Student: The target is a PqqD family protein from Eubacteriales: MQIKPGFAMRKIAGSNIVVPVGAASSDFNGMITLNDTGAFLWNCFLQPTTEAQVVEALMNEYEVERQRAAADVAHFAALLRENDLLAE

The starting antibody Fv, with heavy (HC) and light (LC) chains each numbered sequentially, is: VH: DVQLVESGGGLVQPGGSRKLSCAASGFTFSDEMMHWVRQAPEMGLEWVAYILDEEGNTYYGDTVKGRFTISRDNPKNTLFLQMTSLRSEDTAMYYCARSGDDEDGGGLGADYWGQGTSVTVSS VL: NIMLTQSPSSLAVSAGERVTMSCKSTQSLRDFGSDKNQLAWYQQKPGQSPKLLIYWASNRYSGVPDRFTGSGSGTDFTLTINSVQPEDLAVYYCHQSARSFTFGGGTKLEIK

Co-folded model of the target and the binder:
């Protein structure tokens, strides 16, 4: 699974924001705000990966239990799918 | 002292064009996300457009997309709104606004606003 | 598009009374993986530009009096003014930044 092309993430005034660029701007109507954990997860999904690999990356970066990390990753992936941002 | 001053409003005929300016001071303009927001007479606020920092990623409200262009001149600390194909529905007070930052607070809320410049589209 | 519905559209109270107004969104305004809600409240006094009161649903902006309190999460949000003052005569707007930018229709507050 991987995030679809055509999005840029920028840190503006201390906030992580994702906006469509180029052709994606006609398909996605909005801007996504991410906290630092969300920005980390976004970056993990920029390359082909699995939820299990992202869970390991999250646990290596943060002090978090596996069960919590798996829930956070599953939730984040679900939000990406809901917004049509994920290529499976 | 953050200050935003809009200019360039006035009377324009339907189908006409108008370029608004917003002069900024008191902050590092190139680092900030900037907005145009409008308010028709006796109506609520309508977000028009935003522009990210110096890389110039832009986004528009559905009512103005394809007719309005937001831009910035960072060396001159100036934000612009180029309006074309103007309609009577574009009659409003146009405000320039800045999103807040983590150091001053405000999140993505507009923490500083200009006094506005009035645009009237009338035959 | 996220729609914001404010209620009531207007109200009038006496100075010193407590005022509560509502903003409801058609979608959750919560950030990924956090409890921050991308909702702000603005005050616009007659003849003036809007001023930011509240951001992230409940954080008072610098210089905003303690009588202004934001609350709520997800889709239901409230602005409360404890002990309304005469200078609070204004229209109050909610604003979301979770998905682009959208304003509510406003709540007009009058002081009897």
């Amino acid at each position: 699974m991987q995030i679809k092309p055509g999005f840029a993430m920028r840190k503006i005034a201390g906030s992580n924001i994702v906006v469509p660029v180029g052709a994606a701007s006609s398909d996605f109507n909005g801007m996504i705000t991410l906290n630092d954990t969300g920005a980390f997860l976004w970056n993990c999904f920029l390359q082909p990966t699995t939820e299990a690999q992202v869970v390991e990356a999250l646990m290596n970066e943060y002090e978090v239990e596996r069960q919590r990390a798996a829930a956070d990753v599953a939730h984040f992936a679900a939000l990406l799918r809901e917004n049509d941002l994920l290529a499976e | 002292d953050v200050q935003l001053v809009e200019s360039g409003g006035g009377l324009v005929q339907p189908g006409g064009s108008r370029k608004l300016s917003c002069a900024a001071s008191g902050f590092t303009f190139s680092d900030e996300m900037m907005h145009w927001v409008r308010q028709a007479p006796e109506m609520g606020l309508e977000w028009v457009a935003y522009i990210l920092d110096e890389e110039g990623n832009t986004y528009y409200g559905d009512t103005v997309k394809g007719r309005f262009t937001i831009s910035r001149d960072n060396p001159k600390n100036t934000l612009f709104l180029q309006m074309t194909s103007l309609r009577s529905e574009d009659t409003a007070m146009y405000y320039c606004a800045r999103s807040g930052d983590d150091e001053d607070g405000g999140g993505l809320g507009a923490d500083y606003w200009g006094q506005g410049t009035s645009v009237t589209v009338s035959s | 598009n996220i729609m914001l519905t404010q209620s009531p559209s207007s109200l009038a109270v006496s100075a010193g009374e407590r005022v509560t107004m509502s903003c409801k969104s058609t979608q959750s305004l919560r950030d990924f993986g956090s409890d921050k809600n991308q909702l702000a409240w603005y005050q616009q006094k007659p003849g003036q530009s809007p001023k930011l009161l509240i951001y992230w649903a409940s954080n008072r902006y610098s210089g905003v009096p303690d009588r202004f309190t934001g609350s709520g999460s997800g889709t239901d949000f409230t602005l409360t003014i404890n002990s309304v003052q005469p200078e609070d005569l204004a229209v109050y707007y909610c604003h979301q930044s979770a998905r682009s930018f959208t304003f509510g229709g406003g709540t007009k507050l009058e002081i009897k």

Tutor: All structures and outcomes here are computed predictions, untested by experiment.

Student: The first candidate combines HC L108N and LC G33I. HC Leu108 rests against target Ser15 and Ile17, and the LC Gly33 backbone hydrogen-bonds to target Asn35. Does the binder become less sticky?

Tutor: Yes, far less, by prediction, so the start remains the baseline. No reliable binding arrangement emerges to show which substitution is responsible.

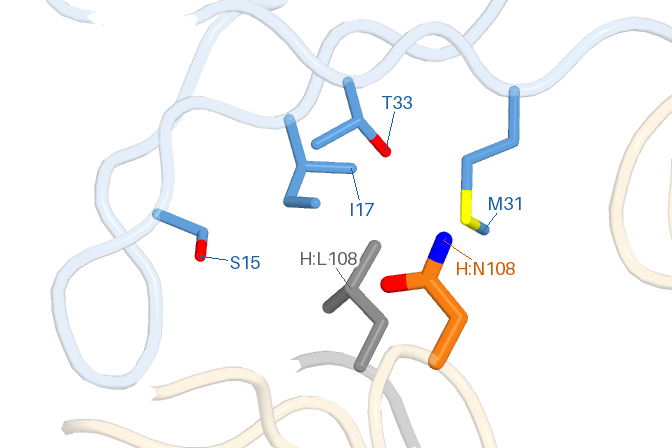
HC L108N, with the old side chain gray, the new one orange, and target Ser15, Ile17, Met31 and Thr33 blue. In every panel, a dashed line is a polar contact in that particular model; the description keeps to bonds found in a majority of the models.

Student: LC Asp31 grazes target Thr33 and Asn35, and LC Ala98 grazes target Met31 through Thr33. Is binding worse or better with LC D31L and A98F?

Tutor: Far better, the predictions say, and this becomes the baseline. LC Leu31 lies against target Asn35, while LC Phe98 pairs backbones with target Thr33 and meets target Leu79. Added nonpolar contact probably helps, though neither substitution is isolated.

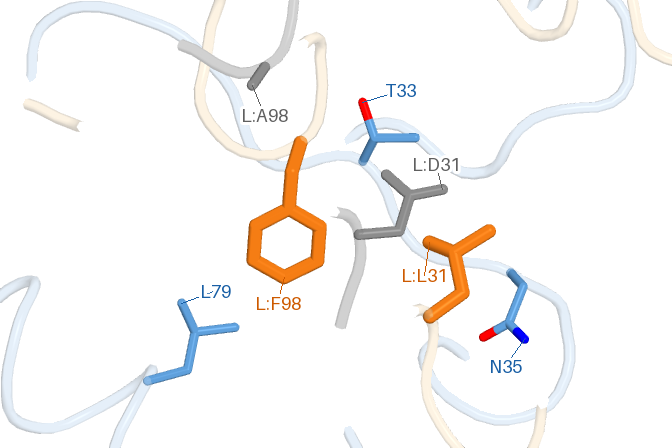
LC A98F and D31L with target Thr33, Asn35 and Leu79.

Student: LC Phe32 sits among target Leu34, Gly38, Leu41, His75, Phe76 and Leu79. LC Arg99 touches target Phe28 and Ile32 and hydrogen-bonds to target Asn29 and Asn83. How would you categorise LC F32W, F98L and R99N together?

Tutor: Strongly affinity-reducing, as modelled. LC Trp32 still occupies the pocket, but LC Leu98 loses target Leu79 and LC Asn99 makes only faint contact, which may explain the drop.

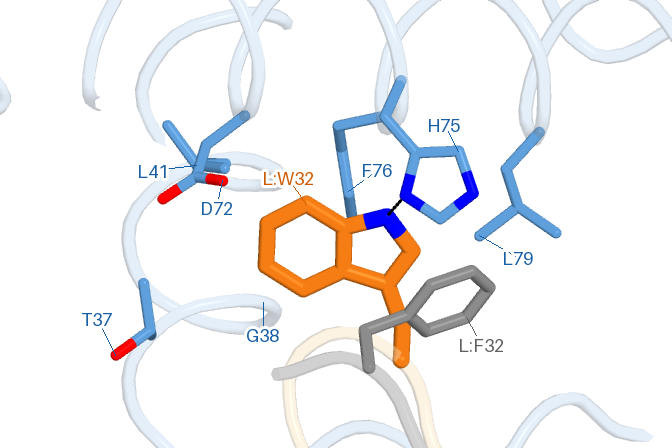
LC F32W among target Leu41, His75, Phe76 and Leu79, with the old binder laid onto the new pose.

Student: Does LC R99S alone, replacing that same arginine, make the binder less sticky?

Tutor: Yes, it is predicted to. The serine hydrogen-bonds to the target Met31 backbone, but the arginine's contacts go, as does a bond from LC Ser100 to that backbone. On this baseline, the trade seems poor.

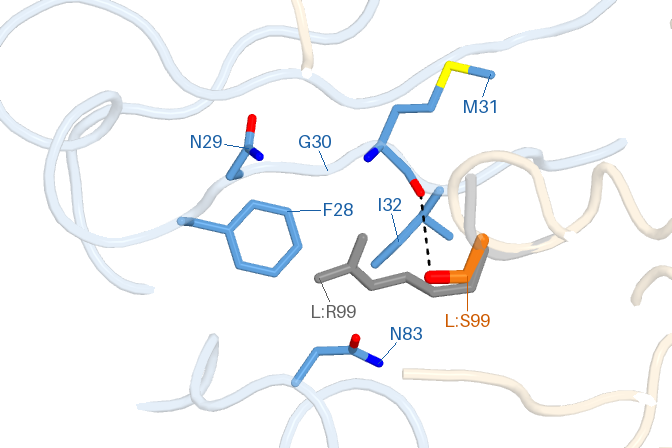
LC R99S with target Phe28, Asn29, Met31 and Asn83.

Student: HC Leu52 touches target Val19, HC Asp102 meets target Ala13 and Gly14, and LC Ser34 skims target Asn35 and Arg68. Is binding worse or better with HC L52E, HC D102G and LC S34T?

Tutor: Far worse in the prediction, with no dependable placement. A charge against valine or a loop loosened by glycine could be responsible.

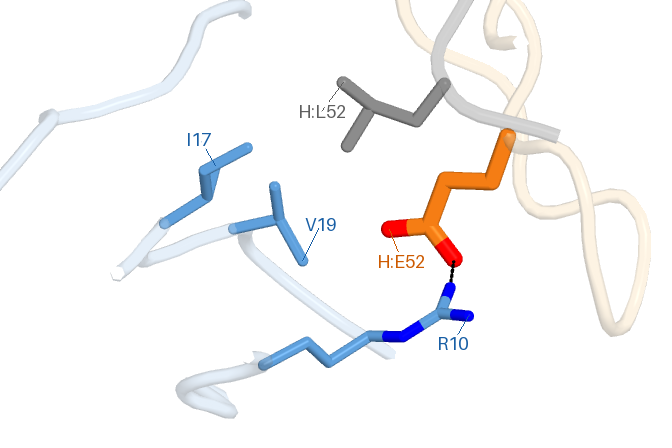
HC L52E with target Arg10, Ile17 and Val19.

Student: The LC Gly33 backbone now bonds to target Asp72, and LC Phe98 holds target Thr33 and Leu79. Which category fits LC G33E with F98W?

Tutor: Affinity-reducing, by prediction. LC Glu33 finds no lasting contact, and LC Trp98 keeps the backbone pairing but leaves target Leu79 for Thr33 and Leu34. Either that shift or an acid near target Asp72 may hurt.

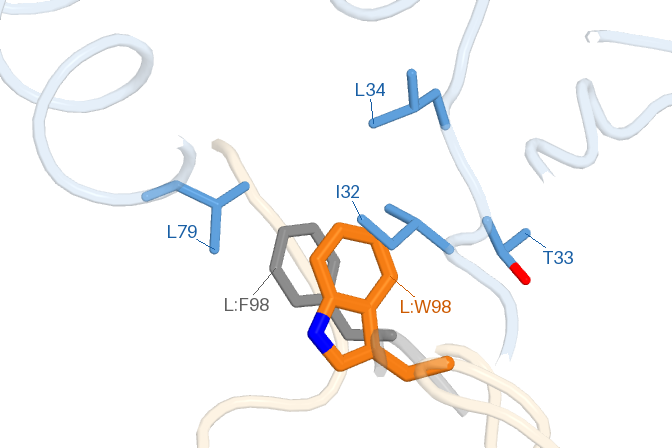
LC F98W with target Ile32, Thr33, Leu34 and Leu79.

Student: HC Gly107 has no stable contact, LC Gln27 brushes target Glu82, and the LC Ser97 backbone bonds to target Thr33. Is the binder less sticky with HC G107I, LC Q27F and LC S97N?

Tutor: No, it is predicted to be stickier, and all three join the baseline. HC Ile107 reaches target Ser15, LC Asn97 keeps the backbone bond, and LC Phe27 lies along target His75, Ala78, Leu79 and Glu82. Covering that helix with a ring plausibly contributes.

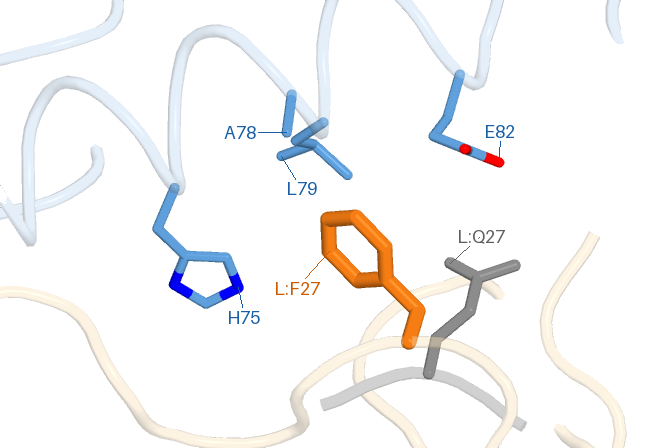
LC Q27F with target His75, Ala78, Leu79 and Glu82.

Student: HC Asn57 just reaches target Arg10, and HC Gly106 just reaches target Ser15. Is binding worse or better with HC N57V and G106A?

Tutor: Most likely neither, as computed, so the baseline stays. HC Val57 gains target Val19 while HC Tyr60 loses a backbone bond to target Asn29, perhaps an even exchange.

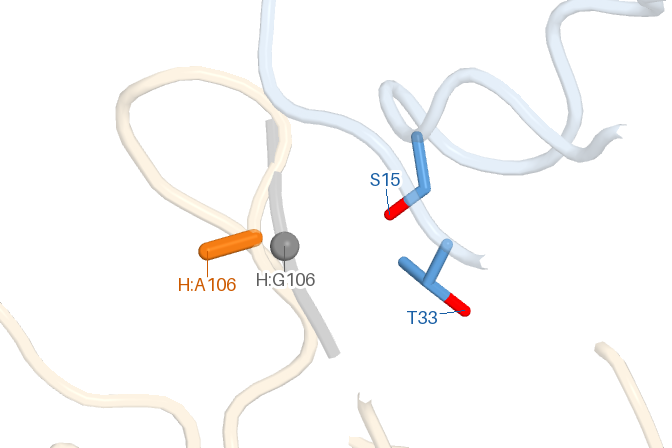
HC G106A with target Ser15 and Thr33.

Student: LC Gly33 bonds to target Asp72, and LC Phe101 leans on target Met31. How do you categorise LC G33R with F101E?

Tutor: Strongly affinity-reducing, as predicted, with no convincing complex. Glutamate probably suits methionine poorly, and the loop may need glycine's flexibility.

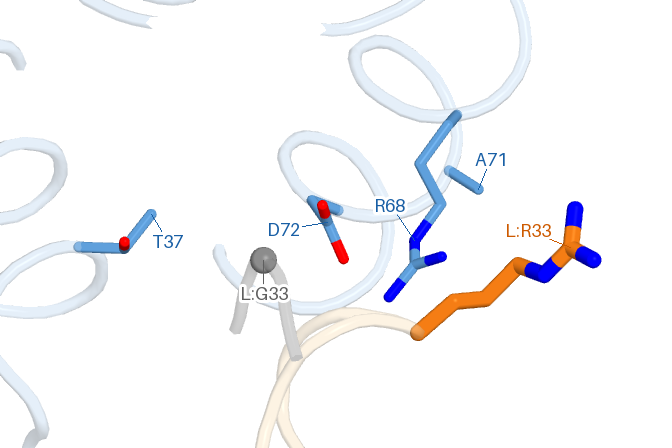
LC G33R, laid onto the earlier pose, near target Thr37, Arg68 and Asp72.

Student: Does HC G106A alone, beside target Ser15, make the binder less sticky?

Tutor: No, about equally sticky in the model, and it is not kept. The alanine only skims target Ser15 and Asn35, apparently too lightly to matter.

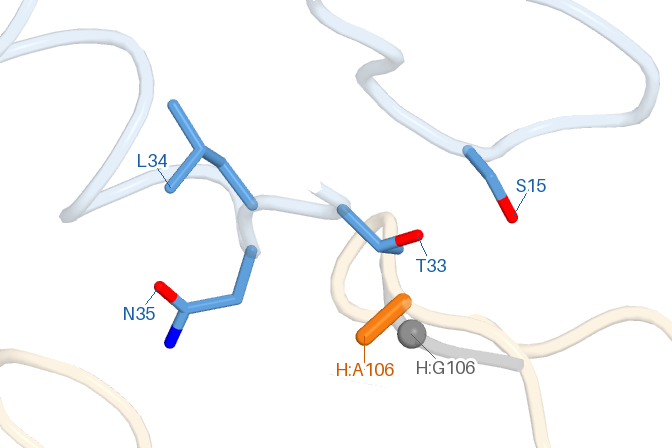
HC G106A with target Ser15, Thr33, Leu34 and Asn35.

Student: LC Arg99 still engages target Phe28, Asn29, Ile32 and Asn83. On the present baseline, is binding worse or better with LC R99S?

Tutor: Neither, the prediction suggests, and arginine stays. This time serine keeps a hydrogen bond to target Asn83, and HC Tyr59 picks up target Phe28. The arginine's value seems to depend on its surroundings.

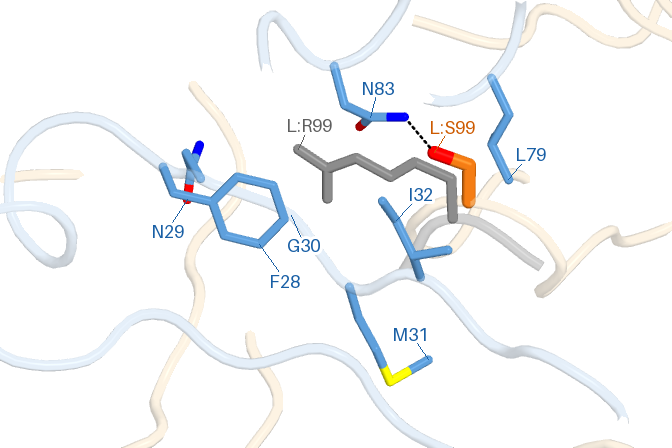
LC R99S with target Phe28, Asn29, Ile32 and Asn83.

Student: LC Gln38 grazes target Thr33, and LC Ser100 bonds to the target Met31 backbone through both backbone and hydroxyl. Categorise LC Q38L and S100G, together with HC G106A near target Ser15.

Tutor: Affinity-reducing, as modelled. LC Leu38 settles against target Thr33, but LC Gly100 retains only the backbone pairing. The missing hydroxyl may be the cost.

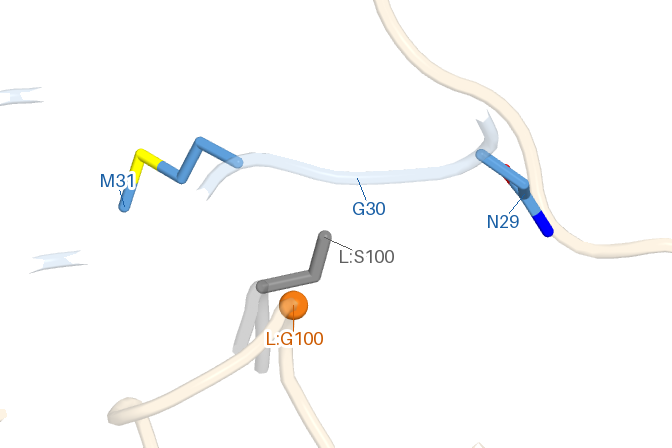
LC S100G with target Asn29, Gly30 and Met31.

Student: With only LC Q38L, at that light contact with target Thr33, is the binder less sticky?

Tutor: No, stickier by prediction, and it becomes the baseline. Leucine presses on target Thr33, plausibly suiting its methyl group. Since HC G106A alone is neutral, this points to LC S100G as the previous candidate's liability.

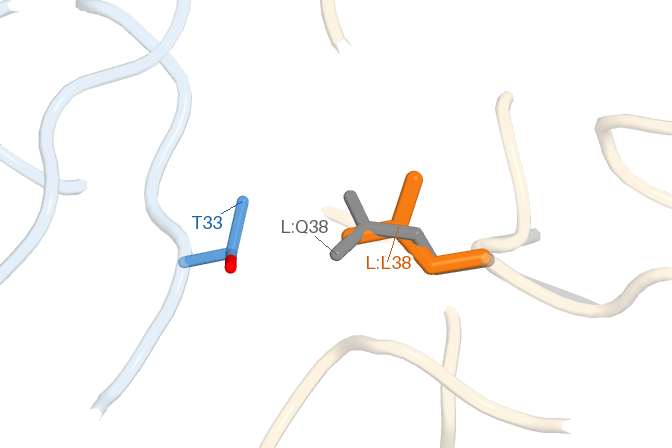
LC Q38L with target Thr33.

Student: Target Arg68 lies near the like-charged LC Arg30 and forms a salt bridge with LC Asp35, while LC Ser100 holds target Met31. Is binding worse or better with LC R30N, D35F and S100G?

Tutor: Far worse, as computed, with no trustworthy arrangement. Losing the salt bridge and the hydroxyl probably outweighs any relief from repulsion.

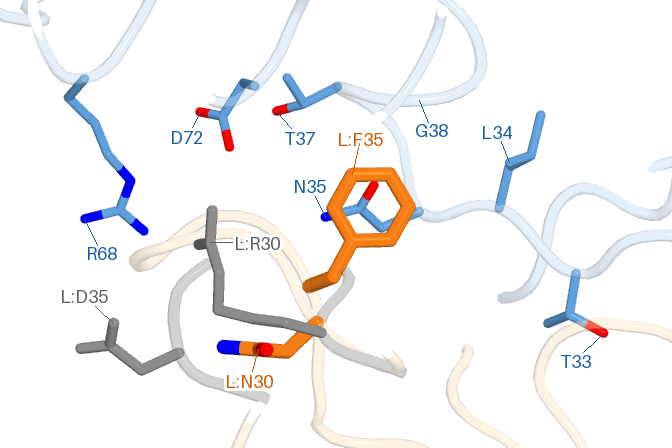
LC D35F and R30N, laid onto the earlier pose, near target Asn35, Arg68 and Asp72.

Student: LC Phe98 pairs with target Thr33 and touches target Leu79. Which category fits LC F98G?

Tutor: Strongly affinity-reducing, by prediction. Both interactions fade, and LC Phe27 and Ser28 lose contacts with the target helix around His75. The ring appears to steady its neighbours as well.

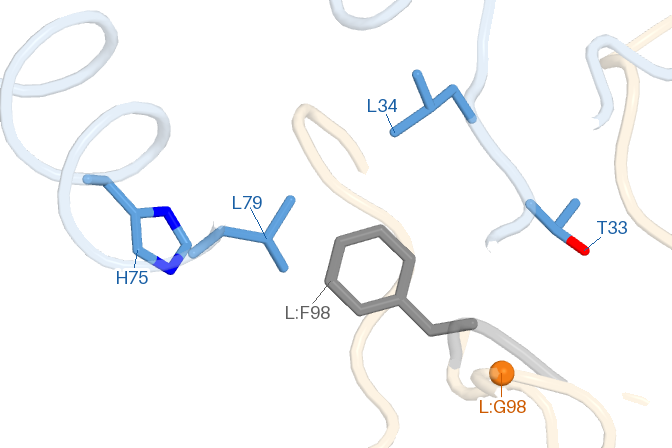
LC F98G with target Thr33, Leu34, His75 and Leu79.

Student: HC Asn57 brushes target Arg10, HC Ile107 now only skims target Ala13, Ser15 and Ile17, and LC Phe32 fills its pocket. Do HC N57L, HC I107L and LC F32K make the binder less sticky?

Tutor: Yes, far less in the model, which finds no reliable fit. Lysine's charge in a largely nonpolar pocket is my main suspect, though it is not tried alone.

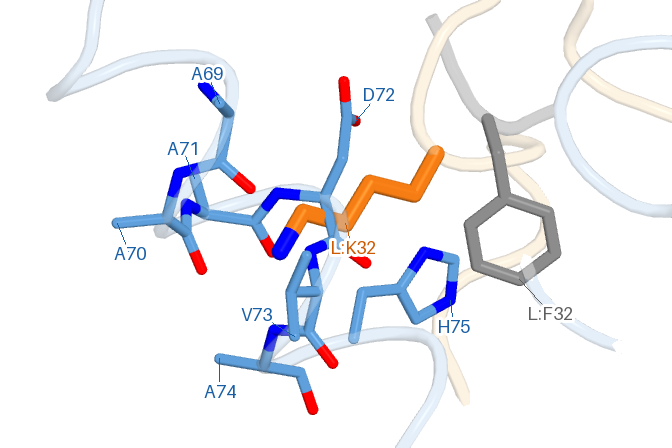
LC F32K, laid onto the earlier pose, with target Ala69 through His75.

Student: How would you categorise LC F32N with F98Y, changing both rings that touch target Leu79?

Tutor: Strongly affinity-reducing, as predicted. LC Tyr98 keeps its predecessor's contacts, whereas LC Asn32 gains a bond to the target Asp72 backbone but gives up target Leu34, Phe76 and Leu79, among others. An underfilled pocket is the likelier cause.

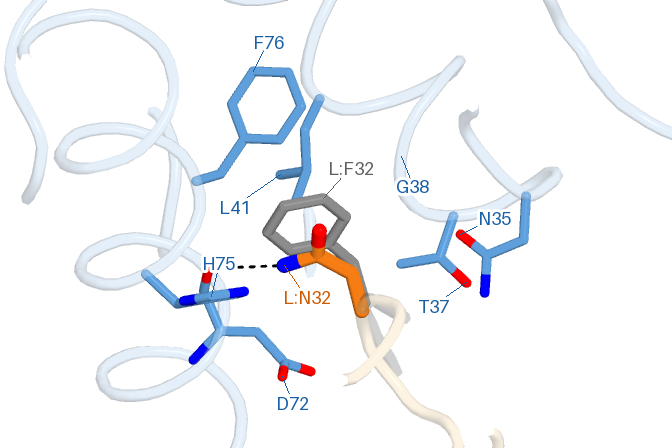
LC F32N with target Thr37, Leu41, Asp72 and Phe76.

Student: LC Asn97 bonds to target Thr33, LC Arg99 to target Asn29 and Asn83, and LC Ser100 to target Met31. Is binding worse or better with LC N97G, R99S and S100R?

Tutor: Worse, the predictions suggest. The binder's backbone bonds there persist, LC Ser99 holds target Asn83, and LC Arg100 reaches the target Asn29 backbone. Losing the LC Ser100 hydroxyl may again matter, though the effects cannot be separated.

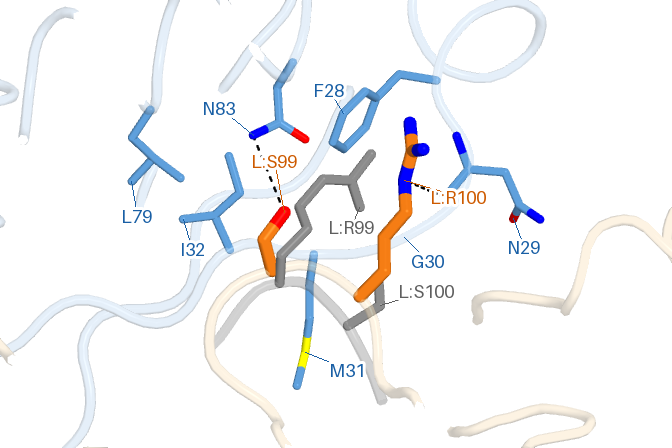
LC R99S and S100R with target Phe28, Asn29, Met31 and Asn83.

Student: Which design comes out best overall?

Tutor: The one carrying HC G107I and LC Q27F, D31L, Q38L, S97N and A98F, predicted to bind far better than the start: VH: DVQLVESGGGLVQPGGSRKLSCAASGFTFSDEMMHWVRQAPEMGLEWVAYILDEEGNTYYGDTVKGRFTISRDNPKNTLFLQMTSLRSEDTAMYYCARSGDDEDGGILGADYWGQGTSVTVSS VL: NIMLTQSPSSLAVSAGERVTMSCKSTFSLRLFGSDKNLLAWYQQKPGQSPKLLIYWASNRYSGVPDRFTGSGSGTDFTLTINSVQPEDLAVYYCHQNFRSFTFGGGTKLEIK

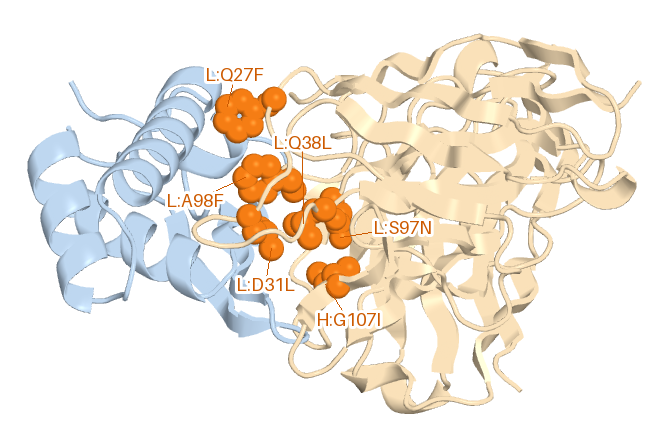
The final complex, with the target pale blue, the binder pale orange, and side chains that differ from the start as orange spheres.

Student: So what does this target want from a binder?

Tutor: The predictions favor phenylalanines around target Leu79: LC Phe32 in the pocket by target Leu41 and Phe76, LC Phe98 beside the Thr33 strand, and probably LC Phe27 along the helix. They also favor leucine at LC 38 against target Thr33, and serine at LC 100 bonding to the target Met31 backbone.

On less direct evidence, keep LC Gly33 by target Asp72, LC Asp35 opposite target Arg68, and LC Phe101 on target Met31. HC 106 tolerates alanine, while LC 99 tolerates serine only in some settings. Avoid stripping the rings from LC 32 and 98, and avoid charges at nonpolar contacts such as HC 52, LC 32 and LC 101, where each candidate carrying one is predicted to bind far worse.